Researcher: What surface of the target does the binder cover?

Modeller: The target is bacteriohemerythrin, from Desulfocapsaceae. The binder, a three-helix protein of 86 residues, lies across a mostly helical face where greasy patches alternate with charged side chains of both signs. The structures are computed, and the changes in binding discussed here are a model's forecasts, not laboratory observations.

Researcher: These are the two sequences, each numbered from its first residue.

Target: MTELIWKQSYNTGIHEIDIQHRQLLDYVNQLDTARKLNSRTKVKNVIEGMADYTLSHFAFEEALMEQANYPFTGPHRHIHKTLIARVVTFSERFKAGEDIADEFHALLRRWLINHIQRDDAAYVKPVRAHLRAIEQEKASSMEKKDPSSWLSRVAKKFFGG

Starting design: SEEEKERLRRLMRELIRKSRQLRRALRRLLRTGSEGDQEEFDRAYDEAAEIIKEFLRAFREAYPDASEEEQLEAIELIQLVFQFVQ

The predicted pose of the binder on its target:
């Protein structure tokens, strides 16, 4: 039994982060399925899909930490870059013909759980405190400004078509 | 101000450009594993991180009373750039 099941203890309480972590867990389970099928094509596709997704996930986490002025954003970014370097090393071994799927799956499984419960947990409290402080400041203002319409227009320009 | 919003538009265009560069650098690095491609990936990563930081600062200057939800929307826009811009 190698399927990784989501546990309540993995929730950070930041909704968008928890969604993204579940997607990463899904990639780990897709790798498990691909290795059991002995499909080199499926292993390759999962590695590439996960690698692409982690760029967007890491960008979100690092932006959240930067917005909150979290003092350890730099060390956290280093952890992210270190994972990518490990993925690259496995990709090299894979292309050289080595059977890396079991080892890579075990590594990613352990890395994801530890990253969620240790590295990401460290930023959760200060990030949430910063978000609450901004919300309290707005509530006392009574003045409303709608940057959502600007964001909607920006999104249309870049993603609409 | 309109000047601040124009700066945000320039930074958004730069963010899109850097995200494309970073994704290309990652794909090349995964294919080759070379030391030169590792160096290019590291540079592209750090440049994207700096643009994100500049964008968030410019956003706060343009919208100083943005709510928690609105600040999260700006961060979600950054993530969407990395997720969907190819």
């Amino acid at each position: 039994m190698t399927e990784l099941i989501w546990k309540q203890s993995y929730n950070t309480g930041i909704h968008e982060i928890d969604i993204q972590h579940r997607q990463l867990l899904d990639y780990v389970n897709q790798l498990d399925t691909a290795r059991k099928l002995n499909s080199r094509t499926k292993v390759k596709n999962v590695i590439e899909g996960m690698a692409d997704y982690t760029l967007s996930h890491f960008a979100f986490e690092e932006a959240l930490m930067e917005q909150a002025n979290y003092p350890f954003t730099g060390p956290h970014r280093h952890i992210h870059k270190t994972l990518i370097a490990r993925v690259v090393t496995f990709s090299e071994r894979f292309k050289a013909g080595e059977d890396i799927a079991d080892e890579f799956h075990a590594l990613l499984r352990r890395w994801l759980i530890n990253h969620i419960q240790r590295d990401d947990a460290a930023y959760v409290k200060p990030v949430r405190a910063h978000l609450r402080a901004i919300e309290q400041e707005k509530a006392s203002s009574m003045e409303k400004k709608d940057p959502s319409s600007w964001l909607s227009r920006v999104a249309k320009k870049f993603f609409g078509g | 101000s309109e000047e601040e919003k124009e700066r945000l538009r320039r930074l958004m265009r730069e963010l899109i450009r850097k995200s494309r560069q970073l994704r290309r650098a990652l794909r090349r690095l995964l294919r080759t594993g070379s030391e030169g491609d590792q160096e290019e990936f590291d540079r592209a990563y750090d440049e994207a991180a700096e643009i994100i930081k500049e964008f968030l600062r410019a956003f706060r200057e343009a919208y100083p009373d943005a709510s928690e939800e609105e600040q999260l929307e700006a961060i979600e826009l950054i993530q969407l750039v990395f997720q969907f811009v190819q």

Researcher: Phe82 is on binder helix 3, against target Ser56 and Ala59. Is p.Phe82His expected to increase the affinity of the binder for the target?

Modeller: No; no change is expected, so the starting design remains the best design so far. His82 still touches Ala59 but leaves Ser56. Nearby, binder Gln79 gains a hydrogen bond to target Gln20 while binder Gln71 loses one to target Gln67. These small gains and losses may roughly cancel.

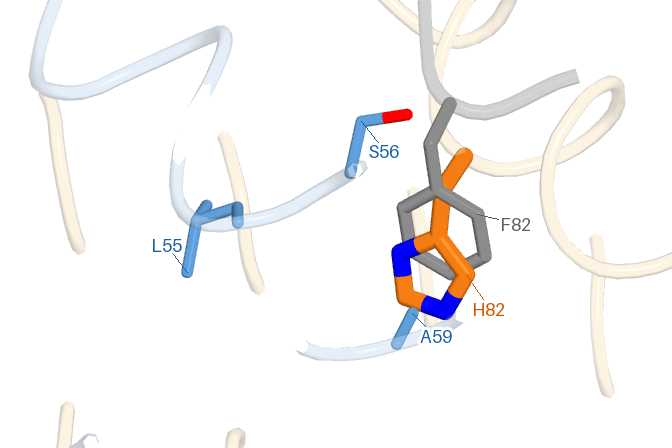
Close-up of p.Phe82His, with the old side chain in gray, the new one in orange and target residues Leu55, Ser56 and Ala59 in blue. These views use one predicted model apiece and draw its polar contacts as dashes; the description keeps to bonds found in a majority of the models.

Researcher: Next is Tyr45, on binder helix 2. Which better describes the p.Tyr45Arg mutant: a stronger binder than the best design so far, or a weaker one?

Modeller: A weaker one, by a large predicted margin, so Tyr45 stays. It hydrogen-bonds to target Glu62 and rests against Glu62, Arg77 and Lys81. The arginine mutant has no reliable modelled pose, so its contacts can't be read. A likely reason is charge: the substitution brings a positive side chain to a spot that already holds Arg77 and Lys81.

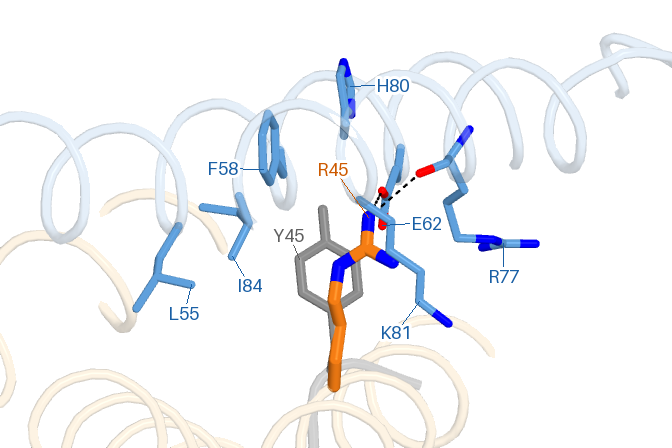
Close-up of p.Tyr45Arg, with target residues Leu55, Phe58, Glu62, Arg77, His80, Lys81 and Ile84.

Researcher: How would binding shift if the binder took on p.Gln71Asn + p.Leu72Phe, two neighbours on helix 3?

Modeller: It would probably strengthen, and both substitutions are carried forward. Gln71 hydrogen-bonds to target Gln67 and touches Ile134; Asn71 keeps a hydrogen bond to Gln67, but through its backbone. Leu72 meets only Leu131, whereas Phe72 reaches Glu16, Phe60, Leu64, Leu131 and Ile134. The larger aromatic ring probably suits this greasy patch, though the pair was never separated, so neither substitution can claim the gain.

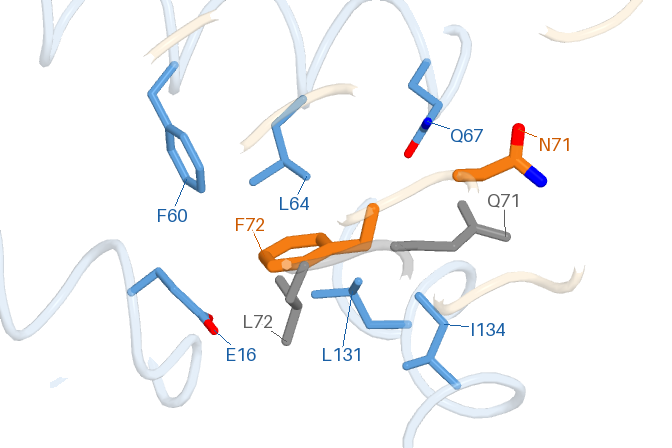
Close-up of p.Gln71Asn + p.Leu72Phe, with target residues Glu16, Phe60, Leu64, Gln67, Leu131 and Ile134.

Researcher: Asp65 is in the loop before helix 3. Is the p.Asp65Asn mutant predicted to strengthen or weaken binding to the target?

Modeller: Neither; predicted binding stays about the same, and Asp65 is kept. Neither side chain has a lasting contact with the target, which probably explains why removing the charge matters so little.

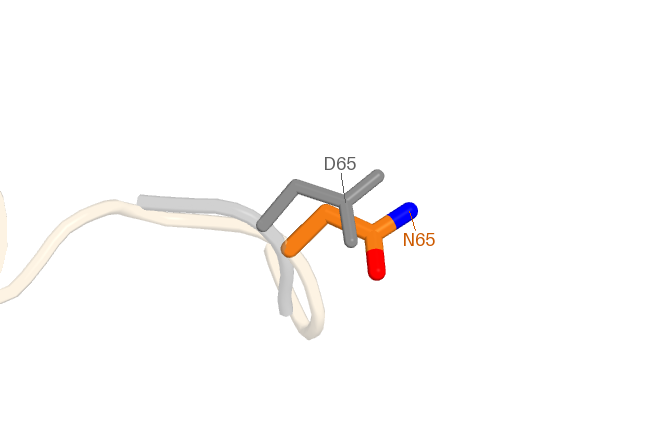
Close-up of p.Asp65Asn, where no target residue is close enough to be drawn.

Researcher: Is p.Arg31Glu + p.Glu68Met, one substitution on helix 1 and one on helix 3, expected to increase affinity?

Modeller: No; no change is expected, and the best design so far stands. Residue 31 hydrogen-bonds to target Lys95 through its backbone, and does so with either side chain. Residue 68 lies against target Ile134 as glutamate or as methionine. The preserved contacts fit the flat result.

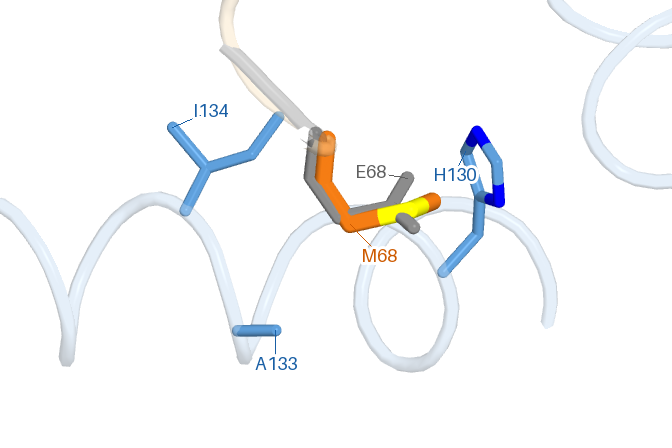
Close-up of p.Glu68Met, with target residues His130, Ala133 and Ile134.

Researcher: Met12 is on helix 1, against target Phe159. Is the p.Met12Leu mutant a stronger binder than the best design so far, or a weaker one?

Modeller: Neither; it is predicted to bind equivalently, so Met12 is retained. Leu12 also sits on Phe159, and binder Arg9 picks up a hydrogen bond to that residue's backbone. One greasy side chain probably replaces another here at little cost.

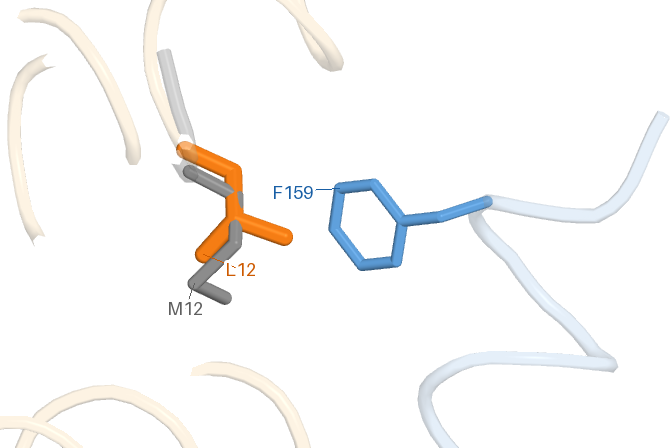
Close-up of p.Met12Leu, with target residue Phe159.

Researcher: How would binding shift with p.Leu56His + p.Tyr63Gln + p.Glu68Ser, which touch helix 2, the loop after it and helix 3?

Modeller: It would likely weaken, and by a lot, so none of the three is kept. Leu56 loses target Ala63 and, as histidine, meets Gln67 instead. Tyr63 rests on target Phe158, but Gln63 has no lasting contact. Ser68 still touches Ile134. Elsewhere, binder Ile52 lets go of Ala59 and Phe72 of Leu64. Swapping greasy or aromatic side chains for polar ones is the likely problem, though the mutant can't say which substitution costs most.

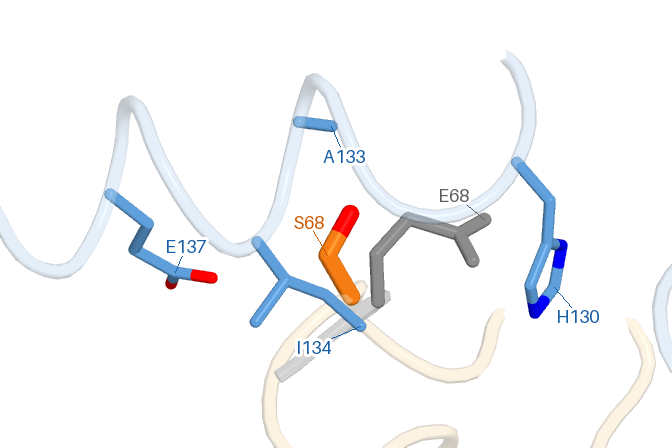
Close-up of p.Glu68Ser, with target residues His130, Ala133, Ile134 and Glu137.

Researcher: Is the p.Glu70Met + p.Phe72Arg mutant, changed twice on helix 3, predicted to strengthen or weaken binding?

Modeller: Predicted to weaken it, plainly, so Glu70 and Phe72 stay. Glu70 forms a salt bridge with target Lys157; Met70 gives that up and touches Phe158. Phe72 trades its five neighbours for a position near Lys138, which carries the same charge as the new arginine. Lost greasy contact and charge repulsion probably both matter, but their shares are unknown.

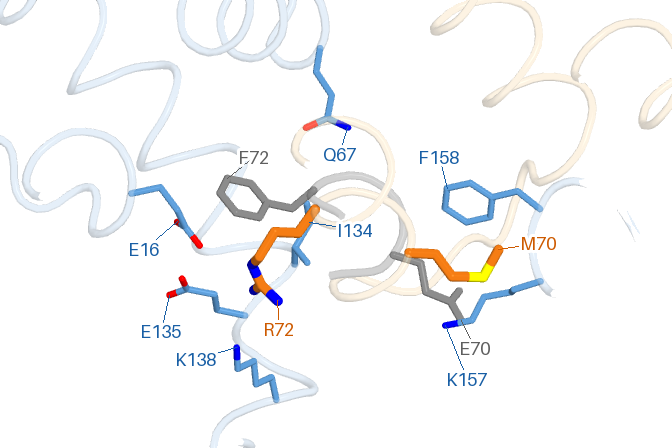
Close-up of p.Glu70Met + p.Phe72Arg, with target residues Glu16, Gln67, Ile134, Glu135, Lys138, Lys157 and Phe158.

Researcher: Is p.Asp42Met + p.Tyr45Phe + p.Glu76Tyr, two substitutions on helix 2 and one on helix 3, expected to increase affinity?

Modeller: No; a decrease is expected, and a large one, so the best design so far is unchanged. Met42 still touches target Lys81, as Asp42 does. Phe45 keeps Arg77 and Lys81 and adds Phe58, but loses the hydrogen bond to Glu62. Tyr76 gains Phe60 and Trp150, where Glu76 merely sits near the like-charged Glu16. The missing hydrogen bond may contribute, yet these contacts don't account for so large a drop.

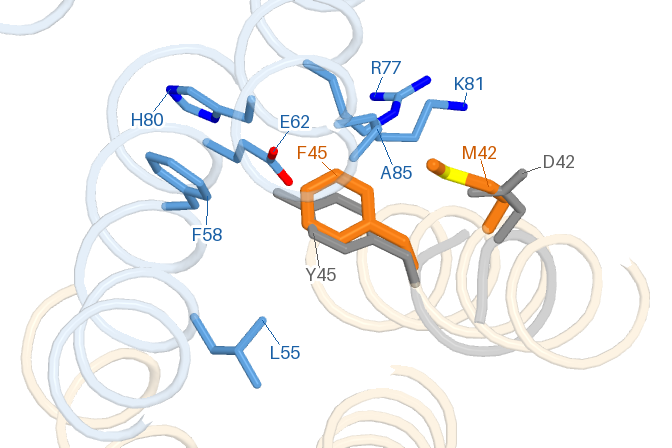
Close-up of p.Asp42Met + p.Tyr45Phe, with target residues Leu55, Phe58, Glu62, Arg77, His80, Lys81 and Ala85.

Researcher: Which better describes p.Arg9Trp + p.Leu30His + p.Glu70Asp, two substitutions on helix 1 and one on helix 3: a stronger binder or a weaker one?

Modeller: A weaker one, again by a large predicted margin, and nothing is carried forward. Arg9 only grazes target Phe159 and Gly160, while Trp9 settles on Phe159. His30 stays on Val88 and keeps its backbone hydrogen bond to Lys95, but loses the one to Ser91. Asp70 has no lasting contact, where Glu70 has its salt bridge to Lys157; the shorter side chain probably falls short. Which substitution does the most harm is unresolved.

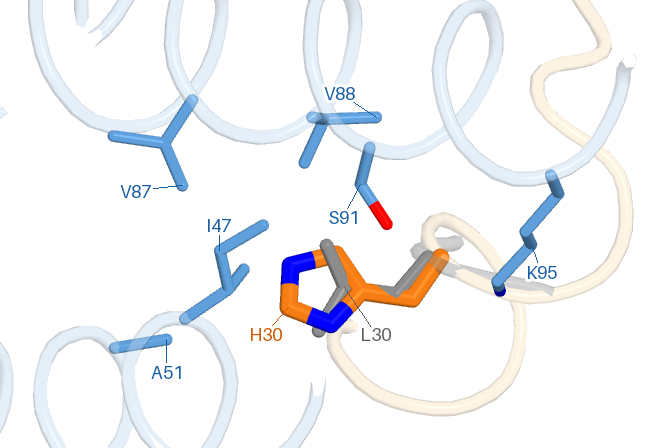
Close-up of p.Leu30His, with target residues Ile47, Ala51, Val87, Val88, Ser91 and Lys95.

Researcher: How would binding shift with p.Leu29Ala, on helix 1 beside target Val88?

Modeller: It would probably strengthen, and Ala29 joins the best design so far. Both side chains touch Val88, and with alanine, binder Gln38 touches it too. The smaller side chain may leave room for that extra contact.

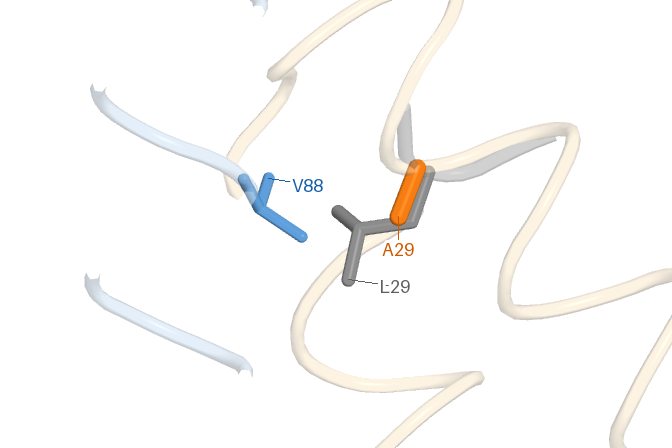
Close-up of p.Leu29Ala, with target residue Val88.

Researcher: Glu50 is on helix 2. Is the p.Glu50Arg mutant predicted to strengthen or weaken binding?

Modeller: Neither; predicted binding stays about the same, and Glu50 is kept. Even a reversed charge seems to matter little here, probably because neither side chain has a lasting contact with the target.

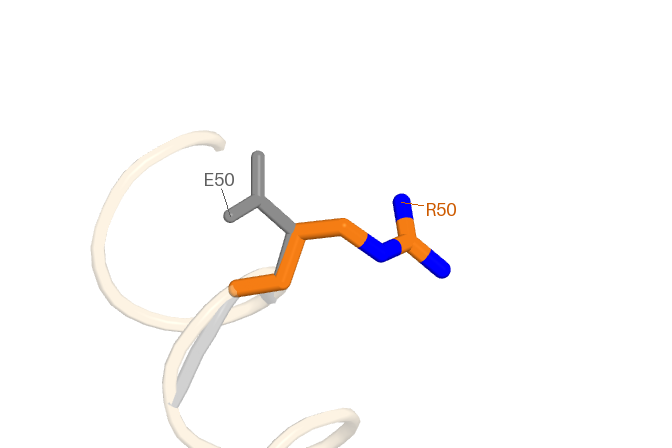
Close-up of p.Glu50Arg, where no target residue is close enough to be drawn.

Researcher: Is p.Arg27Tyr + p.Gln38Arg + p.Gln79Phe, one substitution on each helix, expected to increase affinity?

Modeller: Yes, an increase is expected, and all three are carried forward. Arg27 has a salt bridge with target Asp52; Tyr27 hydrogen-bonds to Asp52 and also touches Glu48. Arg38 keeps Val88 and adds a hydrogen bond to Thr89 and a salt bridge with Glu92. Phe79 gives up Gln79's hydrogen bond to Gln20 but covers Gln20, Tyr53, Ser56 and Phe60. The added aromatic and opposite-charge contacts probably help, though the three were never tested apart.

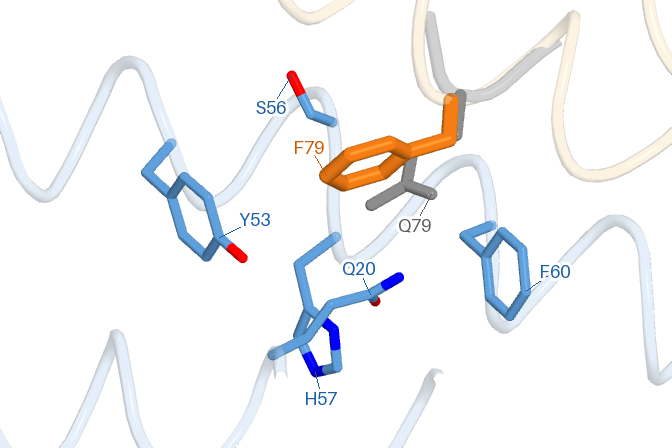
Close-up of p.Gln79Phe, with target residues Gln20, Tyr53, Ser56, His57 and Phe60.

Researcher: Is p.Phe41Leu + p.Tyr45Ala + p.Phe82Ala, two substitutions on helix 2 and one on helix 3, a stronger binder than the best design so far, or a weaker one?

Modeller: A weaker one, with a large predicted loss, so all three aromatics stay. Phe41 rests on target Leu55 and Ile84; Leu41 just brushes Ile84 and Val88. Ala45 loses the hydrogen bond to Glu62 and nearly all of Tyr45's packing. Ala82 keeps Ser56, including a backbone hydrogen bond, but loses Leu55 and Ala59. The shared loss of aromatic bulk is the likely cause, without singling out one position.

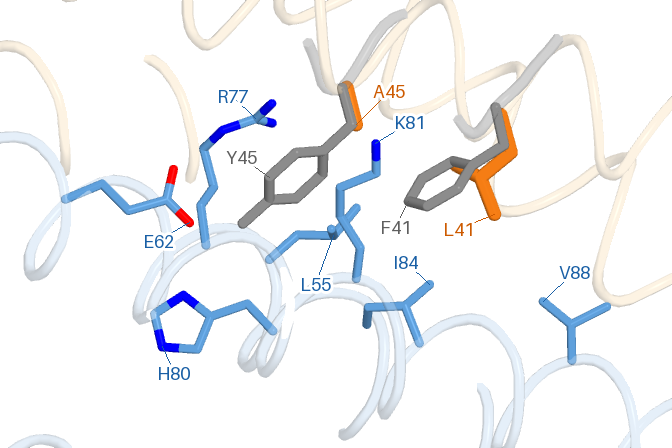
Close-up of p.Phe41Leu + p.Tyr45Ala, with target residues Leu55, Glu62, Arg77, His80, Lys81, Ile84 and Val88.

Researcher: How would binding shift with p.Phe59Trp, on helix 2 against target Phe158?

Modeller: It would probably not shift, so Phe59 is kept. Trp59 holds Phe158 and adds Lys157. Around it, binder Leu8, Met12 and Phe55 gain Phe158, while Tyr63 loses it and Met12 and Leu77 lose Phe159. One large aromatic probably does the work of another.

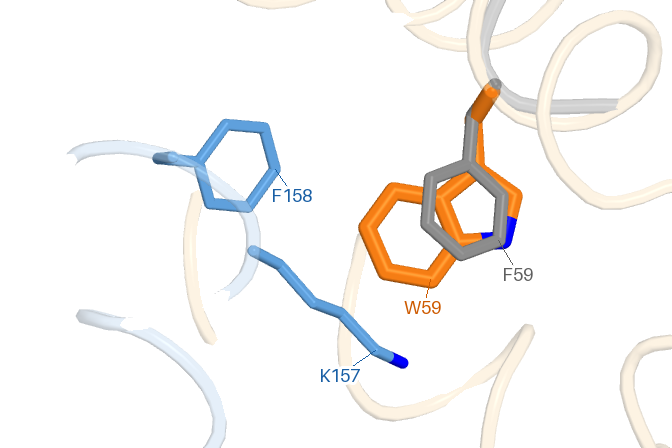
Close-up of p.Phe59Trp, with target residues Lys157 and Phe158.

Researcher: Which design is the overall best?

Modeller: The one carrying p.Arg27Tyr + p.Leu29Ala + p.Gln38Arg + p.Gln71Asn + p.Leu72Phe + p.Gln79Phe. It is predicted to bind far better than the starting design, with a confidently modelled interface.

Final design: SEEEKERLRRLMRELIRKSRQLRRALYRALRTGSEGDREEFDRAYDEAAEIIKEFLRAFREAYPDASEEENFEAIELIFLVFQFVQ

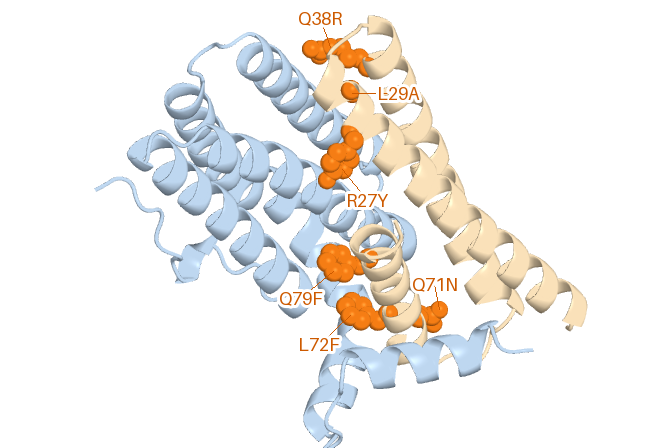
The whole final complex, with the target in pale blue, the binder in pale orange and the side chains that differ from the start as orange spheres.

Researcher: So what does this target want from a binder?

Modeller: The predictions favor aromatic side chains over its greasy patches. Position 72 looks best as phenylalanine, across target Phe60, Leu64, Leu131 and Ile134, and arginine there is best avoided. Phe79 belongs to a favored trio. Position 59 accepts phenylalanine or tryptophan, and position 12 methionine or leucine. Position 45 wants tyrosine, which both packs and hydrogen-bonds to Glu62: arginine alone is predicted to be very costly, and phenylalanine and alanine appear only in losing combinations.

Charges should be matched to their partners. Glu70 faces Lys157, and Arg38 faces Glu92; both look worth keeping, though neither was isolated. Near Val88, the small Ala29 is favored over leucine. Polar replacements at 30, 56 and 63 are suspect, but only from grouped substitutions. Position 82 tolerated histidine in the starting design, while alanine appears only in a losing group. Positions 50 and 65, which lack lasting contacts, seem free to vary and offer little to gain.